# Minibinder mutations at the interface with a putative phage head-tail adaptor

The target is a putative phage head-tail adaptor, possibly a single domain of it.

Target sequence: MKISLFNERITILQSETKTDKIGNHLNEWTEFYSCFATISNENPQEVTEHGVRYDNSKLDFTIRYSSEVANISSIGYQIQFKEELYDILGIDHLNYKKKALKLHCQRVER

Starting binder sequence: SVEEELRIVIFFLQQEIPTLSQEEIADLVYKVFEKAQEKGLSDEEFFDKMYDAIDNGTYYEVMESFLN

In silico complex, binder last:
């Protein structure tokens, strides 16, 4: 089993259009919601003759369901975790029990 | 899967009981799950009961009832 990032703080960012002092419209990522997540890496581990290689570009963030996160989507939202940004590729509502959400994410390359 | 649901329950309980370590909560949850199975609850019944207990704050009473 991979070492689990069991209880980690994340920030959900939302894309917003803002107007600067001279009237220009700017697209900014601003904090939408902060919460704890349990994090897993669902990428297959690659085993080589020199050891195990872990690919951390794709992570699953599982968060507690709430009305604040009920309408997040893969478009217009990102995850910030440990100084890195992640695109949301998909959202699993876990049979719509309204208990947890699983966010399938991929790290943004700068 | 059962392992994923247990992870979620442990994750939720750690948020409710920050004075216990992840290991202590995991051990407690595994014991409670085993007792619930001995009493004949299905996995689905156990997880639904635990999720509700966490949501309404009765998780101490519910877990104690399984352990007794």
């Amino acid at each position: 089993m991979k070492i689990s990032l069991f209880n980690e703080r994340i920030t959900i960012l939302q894309s917003e259009t803002k107007t600067d002092k001279i009237g220009n419209h700017l697209n900014e990522w601003t904090e939408f919601y902060s919460c704890f997540a349990t994090i897993s890496n669902e990428n297959p581990q690659e085993v080589t003759e020199h050891g195990v290689r872990y690919d951390n570009s794709k992570l699953d963030f599982t968060i507690r369901y709430s009305s604040e996160v009920a309408n997040i989507s893969s478009i217009g939202y990102q995850i910030q975790f440990k100084e890195e940004l992640y695109d949301i590729l998909g959202i699993d509502h876990l049979n719509y029990k309204k208990k947890a959400l699983k966010l399938h994410c991929q790290r943004v390359e700068r | 899967s059962v392992e994923e649901e247990l992870r979620i329950v442990i994750f939720f309980l750690q948020q409710e009981i920050p004075t216990l370590s992840q290991e202590e909560i995991a051990d407690l949850v595994y014991k409670v799950f085993e007792k619930a199975q001995e009493k004949g609850l299905s996995d689905e019944e156990f997880f639904d009961k635990m999720y509700d207990a966490i949501d309404n704050g009765t998780y101490y009473e519910v877990m104690e009832s399984f352990l007794n």

All structures here are models, and the effects on binding are estimated from them without any experimental test.

## Helix 1 and target Arg64

Step 1 introduces Q15F+Q22S into the starting binder, and predicted binding is much weaker. Binder Gln15 originally hydrogen-bonds to target Arg64, while binder Gln22 rests against target Phe6. Phenylalanine cannot form that bond and serine has less reach, so either may contribute. The variant has no reliable placement, and the starting design remains the current lead.

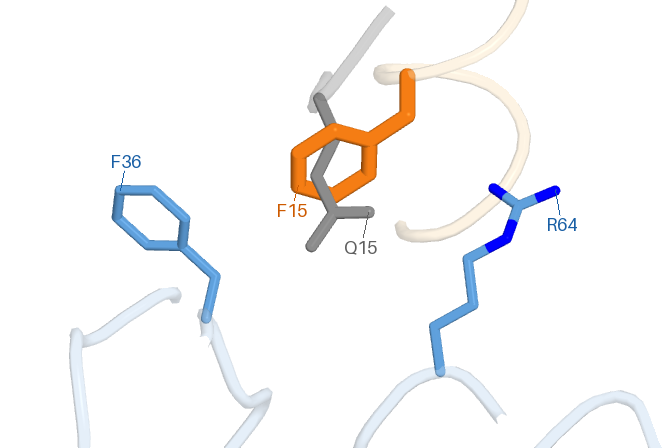
Q15F beside target Phe36 and Arg64, with the old side chain in gray, the new one in orange and target residues in blue. Dashes in these pictures mark polar contacts in a single prediction; only those that persist from model to model count as bonds in the text.

In step 2, E16Q alone greatly reduces predicted binding. The lead's Glu16 forms a salt bridge with target Arg64, whereas the variant finds no convincing pose. Glutamine is similar in size but neutral, which suggests that the charge matters.

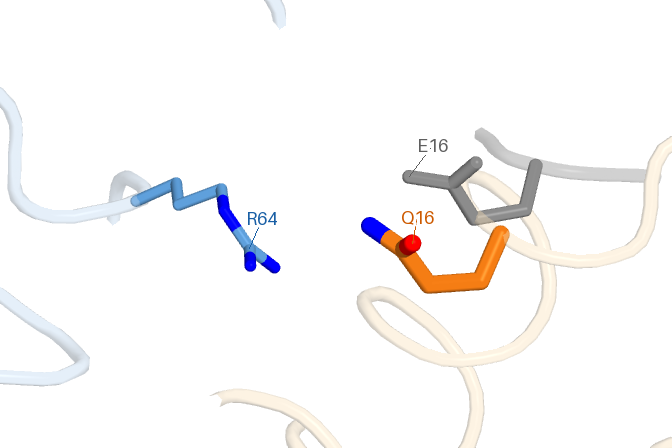
E16Q beside target Arg64.

Step 3 combines R7M+Y51V+I54R, with far weaker predicted binding. In the lead, Arg7 touches target Phe6 and hydrogen-bonds to target Thr38 and the Ile39 backbone, Tyr51 lies against target Lys99, and Ile54 grazes target Arg64. Lost hydrogen bonds, a smaller side chain or a new positive charge near Arg64 could each explain the uncertain docking.

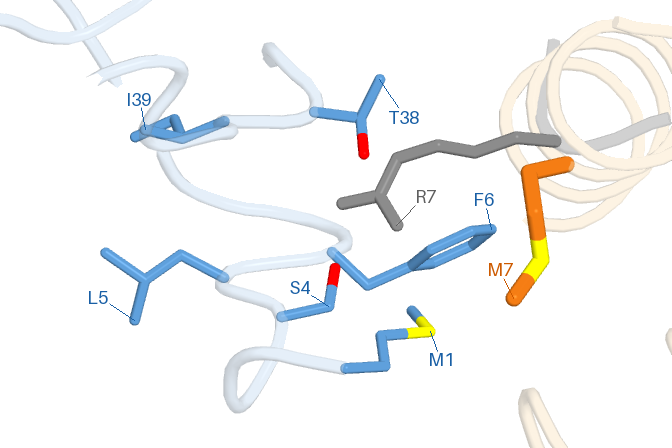
R7M overlaid on the earlier pose, near target Phe6, Thr38 and Ile39.

With F12V in step 4, predicted binding is sharply reduced. Binder Phe12 packs against target Arg64, Lys99 and Ala100, where an aromatic ring can cover the hydrocarbon stems of the basic side chains. Valine probably cannot span this patch, and no dependable complex emerges.

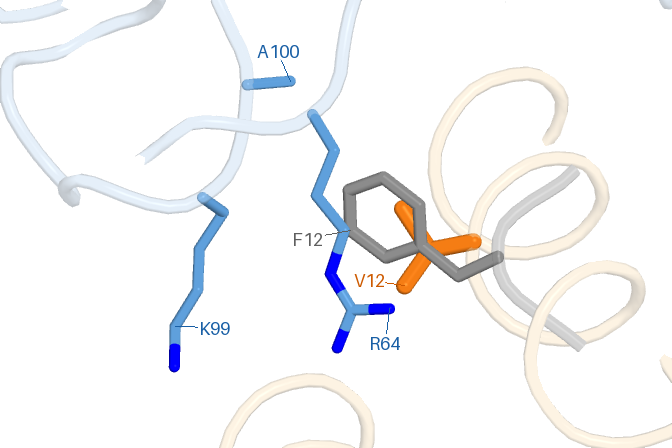
F12V among target Arg64, Lys99 and Ala100.

## The target strand around Phe36

Step 5 tests F11S+Q22F+Y51D, and predicted binding is much weaker. Binder Phe11 covers target Phe6, Phe36, Ala37 and Thr38, a largely nonpolar surface that serine would leave exposed. The contacts of binder Gln22 with target Phe6 and binder Tyr51 with target Lys99 are also at stake, and without a credible pose the effects cannot be separated.

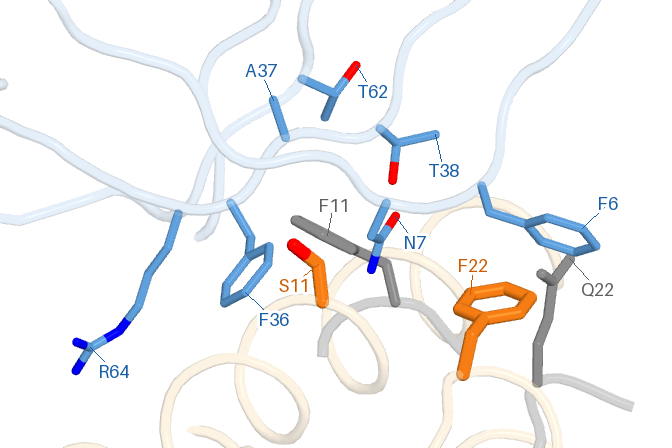
F11S and Q22F near target Phe6, Phe36, Ala37 and Thr38.

For R7G+F11R+Q15N in step 6, predicted binding is again greatly reduced, and the binder's position is unresolved. Glycine removes the hydrogen-bonding side chain of binder Arg7, arginine brings charge to the nonpolar site of Phe11, and asparagine may fall short of target Arg64. The starting design is still the lead.

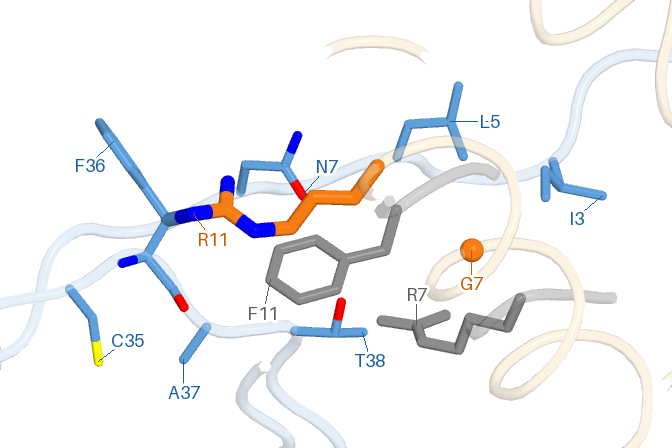
F11R and R7G near target Leu5, Phe36, Ala37 and Thr38.

## The binder's flanks and target Lys99

Step 7, P18E+F66I, leaves predicted binding essentially unchanged. Neither the binder's loop position 18 nor position 66 in helix 4 makes lasting contact with the target, before or after. The pair is not retained.

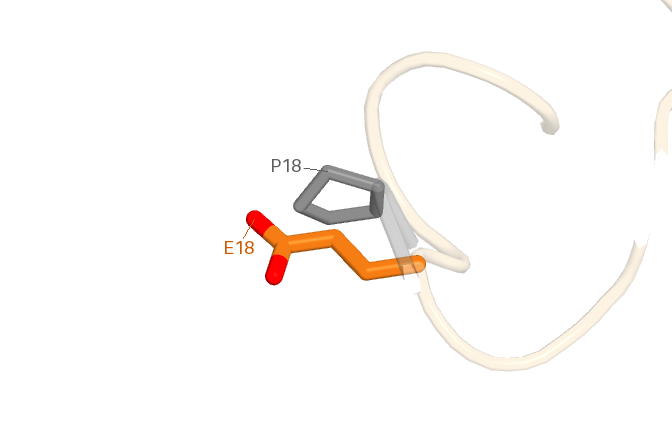
P18E, with no target residue close enough to show.

In step 8, E4D+I54M makes predicted binding far weaker. Binder Glu4 pairs with target Lys102, and Ile54 only brushes target Arg64. The shorter aspartate may miss its partner, or methionine may disturb the binder's own packing, but the variant is too poorly placed to tell.

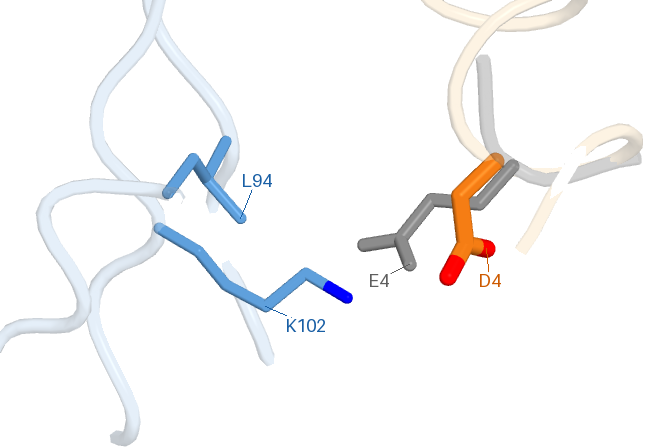
E4D overlaid on the earlier pose, near target Leu94 and Lys102.

Step 9 brings F12Y+D52T and a large reduction in predicted binding, with no trustworthy pose. Tyrosine adds a hydroxyl where binder Phe12 meets target Arg64, Lys99 and Ala100, perhaps crowding the site. Threonine also removes the charge that pairs binder Asp52 with target Lys99.

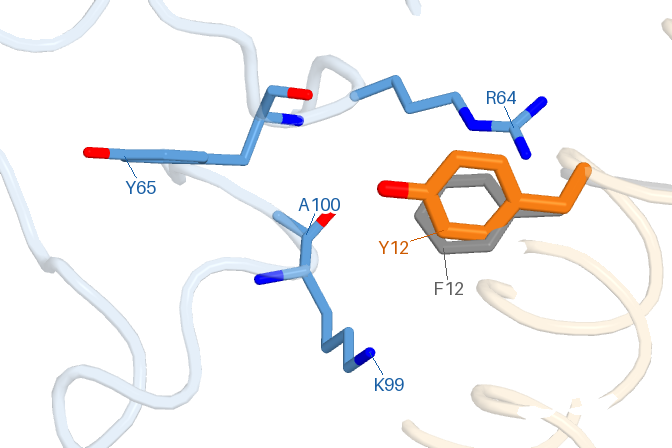
F12Y overlaid on the earlier pose, near target Arg64, Tyr65, Lys99 and Ala100.

With Y51T+I54E in step 10, predicted binding is much weaker and docking is uncertain. Threonine offers target Lys99 less surface than binder Tyr51 does. Glutamate might seem suited to the nearby target Arg64, but it replaces an isoleucine that could help support the binder's fold.

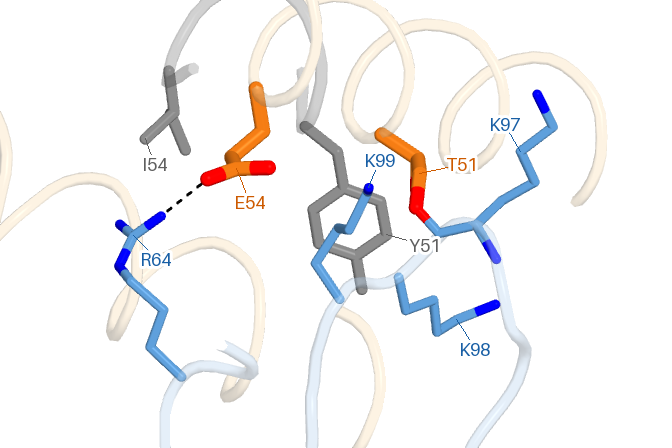
Y51T and I54E near target Arg64, Lys97, Lys98 and Lys99.

Step 11 applies Q37K+Y51F+D52E, and predicted binding is about the same. Binder positions 51 and 52 both lose hold of target Lys99, while position 37 stays out of contact. The pose shifts: binder Arg7, Ile10 and Phe11 leave target Phe6, Arg7 and Ile10 meet target Leu5, and binder Glu3 meets target Ile3. These gains may offset the losses, and the variant is set aside.

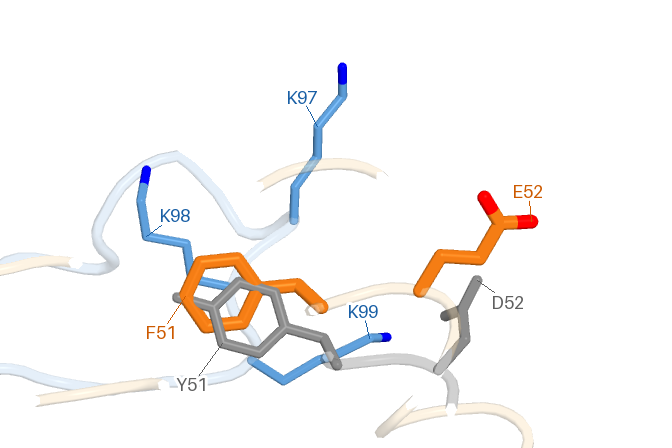
Y51F and D52E near target Lys97, Lys98 and Lys99.

## Helix 2 and the target's N-terminus

After E24Q in step 12, predicted binding is effectively unchanged. Neither side chain engages the target steadily, so this charge appears to matter little. The lead stays as it was.

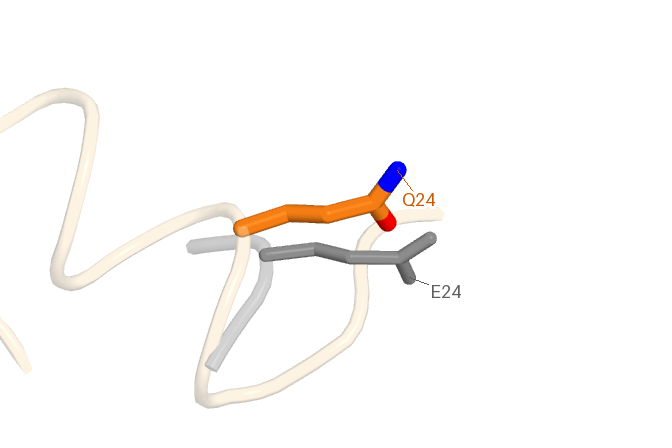
E24Q, with no target residue in drawing range.

Step 13 makes the mutation Y30V, and predicted binding is stronger. Binder Tyr30 has no persistent target contact, whereas Val30 packs against target Met1 and Ile3. Binder Glu3 and Leu6 also reach target Ile3, and binder Arg7 trades its contacts with target Phe6, Thr38 and Ile39 for Leu5. The compact valine seems to let the target's hydrophobic N-terminus settle against the binder. This variant becomes the current lead.

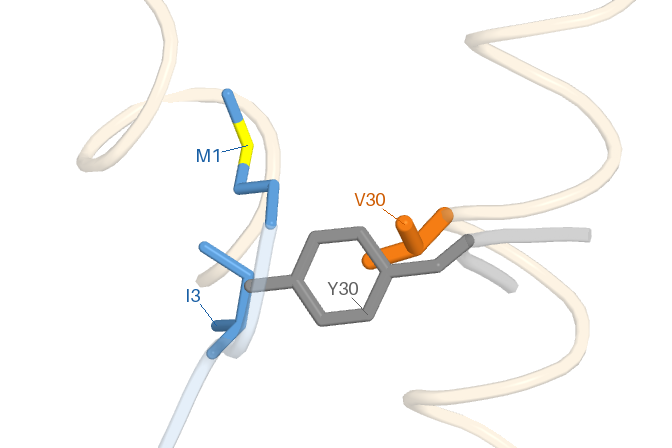
Y30V beside target Met1 and Ile3.

Step 14 adds E5A+Q14Y+E34F, and predicted binding is greatly reduced. Binder Gln14, which in the new lead hydrogen-bonds to target Asn7, becomes a tyrosine that scarcely reaches it. Binder Ala5 makes no steady contact, and Phe34 gains packing on target Met1. Binder Gln22 exchanges packing on target Leu5 for a hydrogen bond to Asn7, and binder Ile8 and Asp55 gain contacts with target Thr62 and Lys99, respectively. These mixed changes do not readily explain so large a drop.

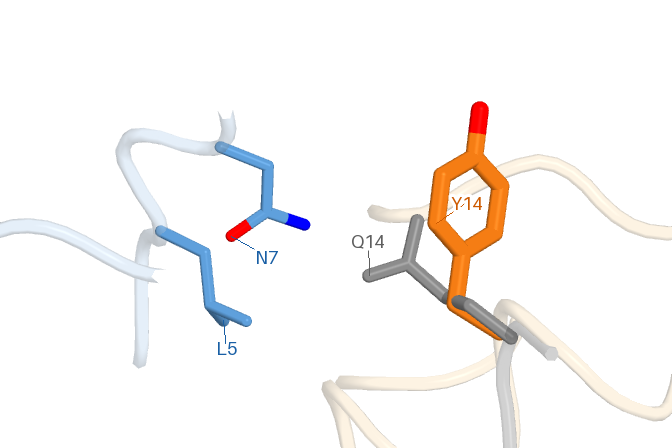
Q14Y near target Leu5 and Asn7.

Under L6Q+F12E+A26L in step 15, predicted binding is far weaker, with no clear bound arrangement. Glutamine makes binder Leu6's contact with target Ile3 polar, and leucine adds bulk where binder Ala26 skims that same residue. Glutamate complements the charge of target Arg64 and Lys99 but cannot reproduce the ring packing of binder Phe12. The Y30V design remains the lead.

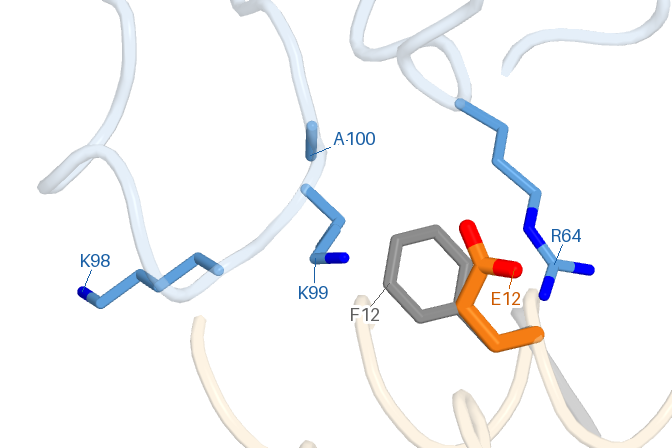
F12E overlaid on the earlier pose, near target Arg64, Lys98, Lys99 and Ala100.

## The surface from target Phe36 to Tyr96

Step 16 pairs I8L+F11L, and predicted binding is improved. Binder Ile8 only skirts target Thr62, Leu94 and Ala100, whereas Leu8 packs against target Tyr96. Binder Leu11 keeps the lead's contacts with target Phe36, Ala37 and Ile63, gives up Asn7 and Thr38, and adds Thr62. Binder Gln14 and Gln15 now touch target Phe36 and Cys35, respectively, and Gln15 hydrogen-bonds to the Phe36 backbone.

The leucines may seat helix 1 more snugly, outweighing the lost contacts of binder Glu4 with target Lys102 and binder Arg7 with target Leu5. Their separate contributions are unknown, and both are carried forward.

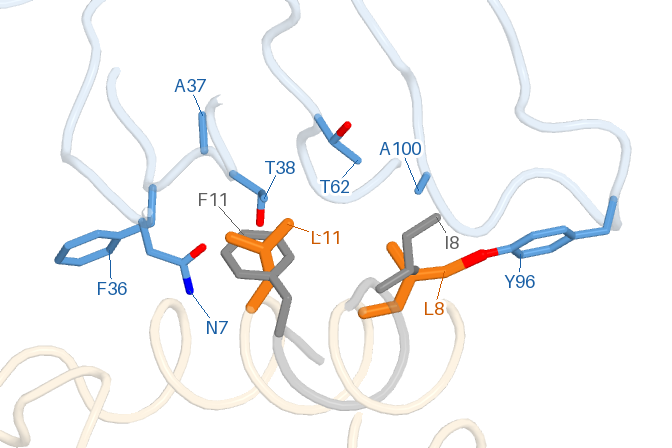
F11L and I8L near target Phe36, Ala37, Thr62, Tyr96 and Ala100.

In step 17, L11A+Q14L+D55E yields much weaker predicted binding and an ill-defined complex. Alanine probably underfills the site of binder Leu11, and leucine cannot replace binder Gln14's hydrogen bond to target Asn7. Glutamate keeps the charge of binder Asp55 but may misalign its salt bridge with target Arg64.

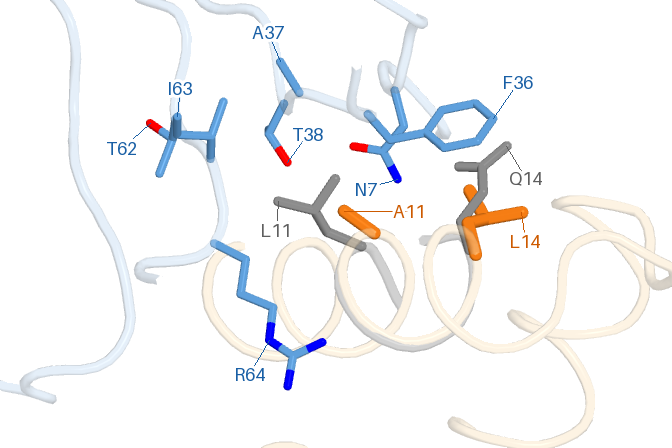
L11A and Q14L near target Asn7, Phe36, Ala37, Thr62 and Ile63.

Predicted binding with L6F+L11N+F12M, in step 18, is sharply reduced. Three hydrophobic contacts of the binder change together: Leu6 on target Met1 and Ile3, Leu11 on the Phe36 patch, and Phe12 beside target Ala100. Added bulk, polarity and loss of the ring, respectively, are all plausible reasons why no firm pose appears. The step 16 design stays in the lead.

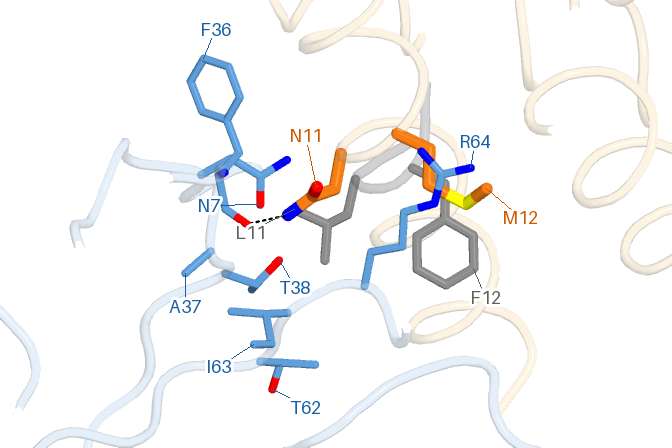
L11N and F12M near target Phe36, Ala37, Thr62, Ile63 and Arg64.

Step 19 introduces E5P+E23Y+Y51F, and predicted binding is stronger. Binder Pro5 packs against target Tyr96, which Glu5 hardly reaches, and proline is often tolerated near the start of a helix. Binder Tyr23 creates a contact with target Leu5, while Phe51 preserves the packing on target Lys99. Target Ile3 gains contact with binder Val30 and loses binder Glu3. The added nonpolar packing may explain the gain, although no mutation is isolated, and all three are kept.

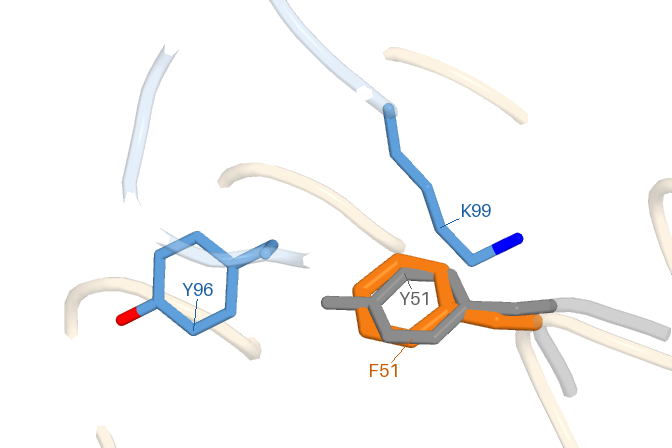
Y51F near target Tyr96 and Lys99.

## What the predictions favor

The best design overall is that of step 19, carrying E5P+I8L+F11L+E23Y+Y30V+Y51F. Its modeled interface is well defined, and its predicted binding is much stronger than that of the starting binder.

Final binder sequence: SVEEPLRLVILFLQQEIPTLSQYEIADLVVKVFEKAQEKGLSDEEFFDKMFDAIDNGTYYEVMESFLN

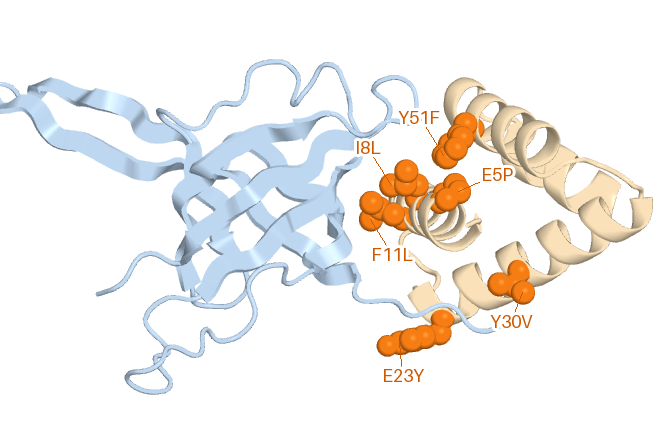
The final complex, with the target in pale blue, the binder in pale orange and side chains that differ from the start as orange spheres.

The predictions favor a hydrophobic face on helix 1, with leucine at binder position 11 against target Phe36, Ala37, Thr62 and Ile63, and phenylalanine at 12 against target Arg64, Lys99 and Ala100. Binder Pro5 and Leu8 extend this face to target Tyr96 and Ala100. The target's N-terminal Met1, Ile3 and Leu5 suit nonpolar packing from binder Leu6, Ile10, Tyr23 and a compact Val30.

Around these patches, the models favor acidic binder residues at 16 and 55 facing target Arg64, and an aromatic ring at 51 beside target Lys99. Binder glutamines at 14, 15 and 22 supply hydrogen bonds to target Asn7 and the Phe36 backbone, and binder Arg7 bonds to the backbone of target Ser4.

The clearest changes to avoid are neutralizing binder Glu16 and shrinking Phe12, each of which greatly weakens predicted binding on its own. Very small, polar or charged residues at binder position 11 also appear unfavorable, though that evidence comes only from combined mutations.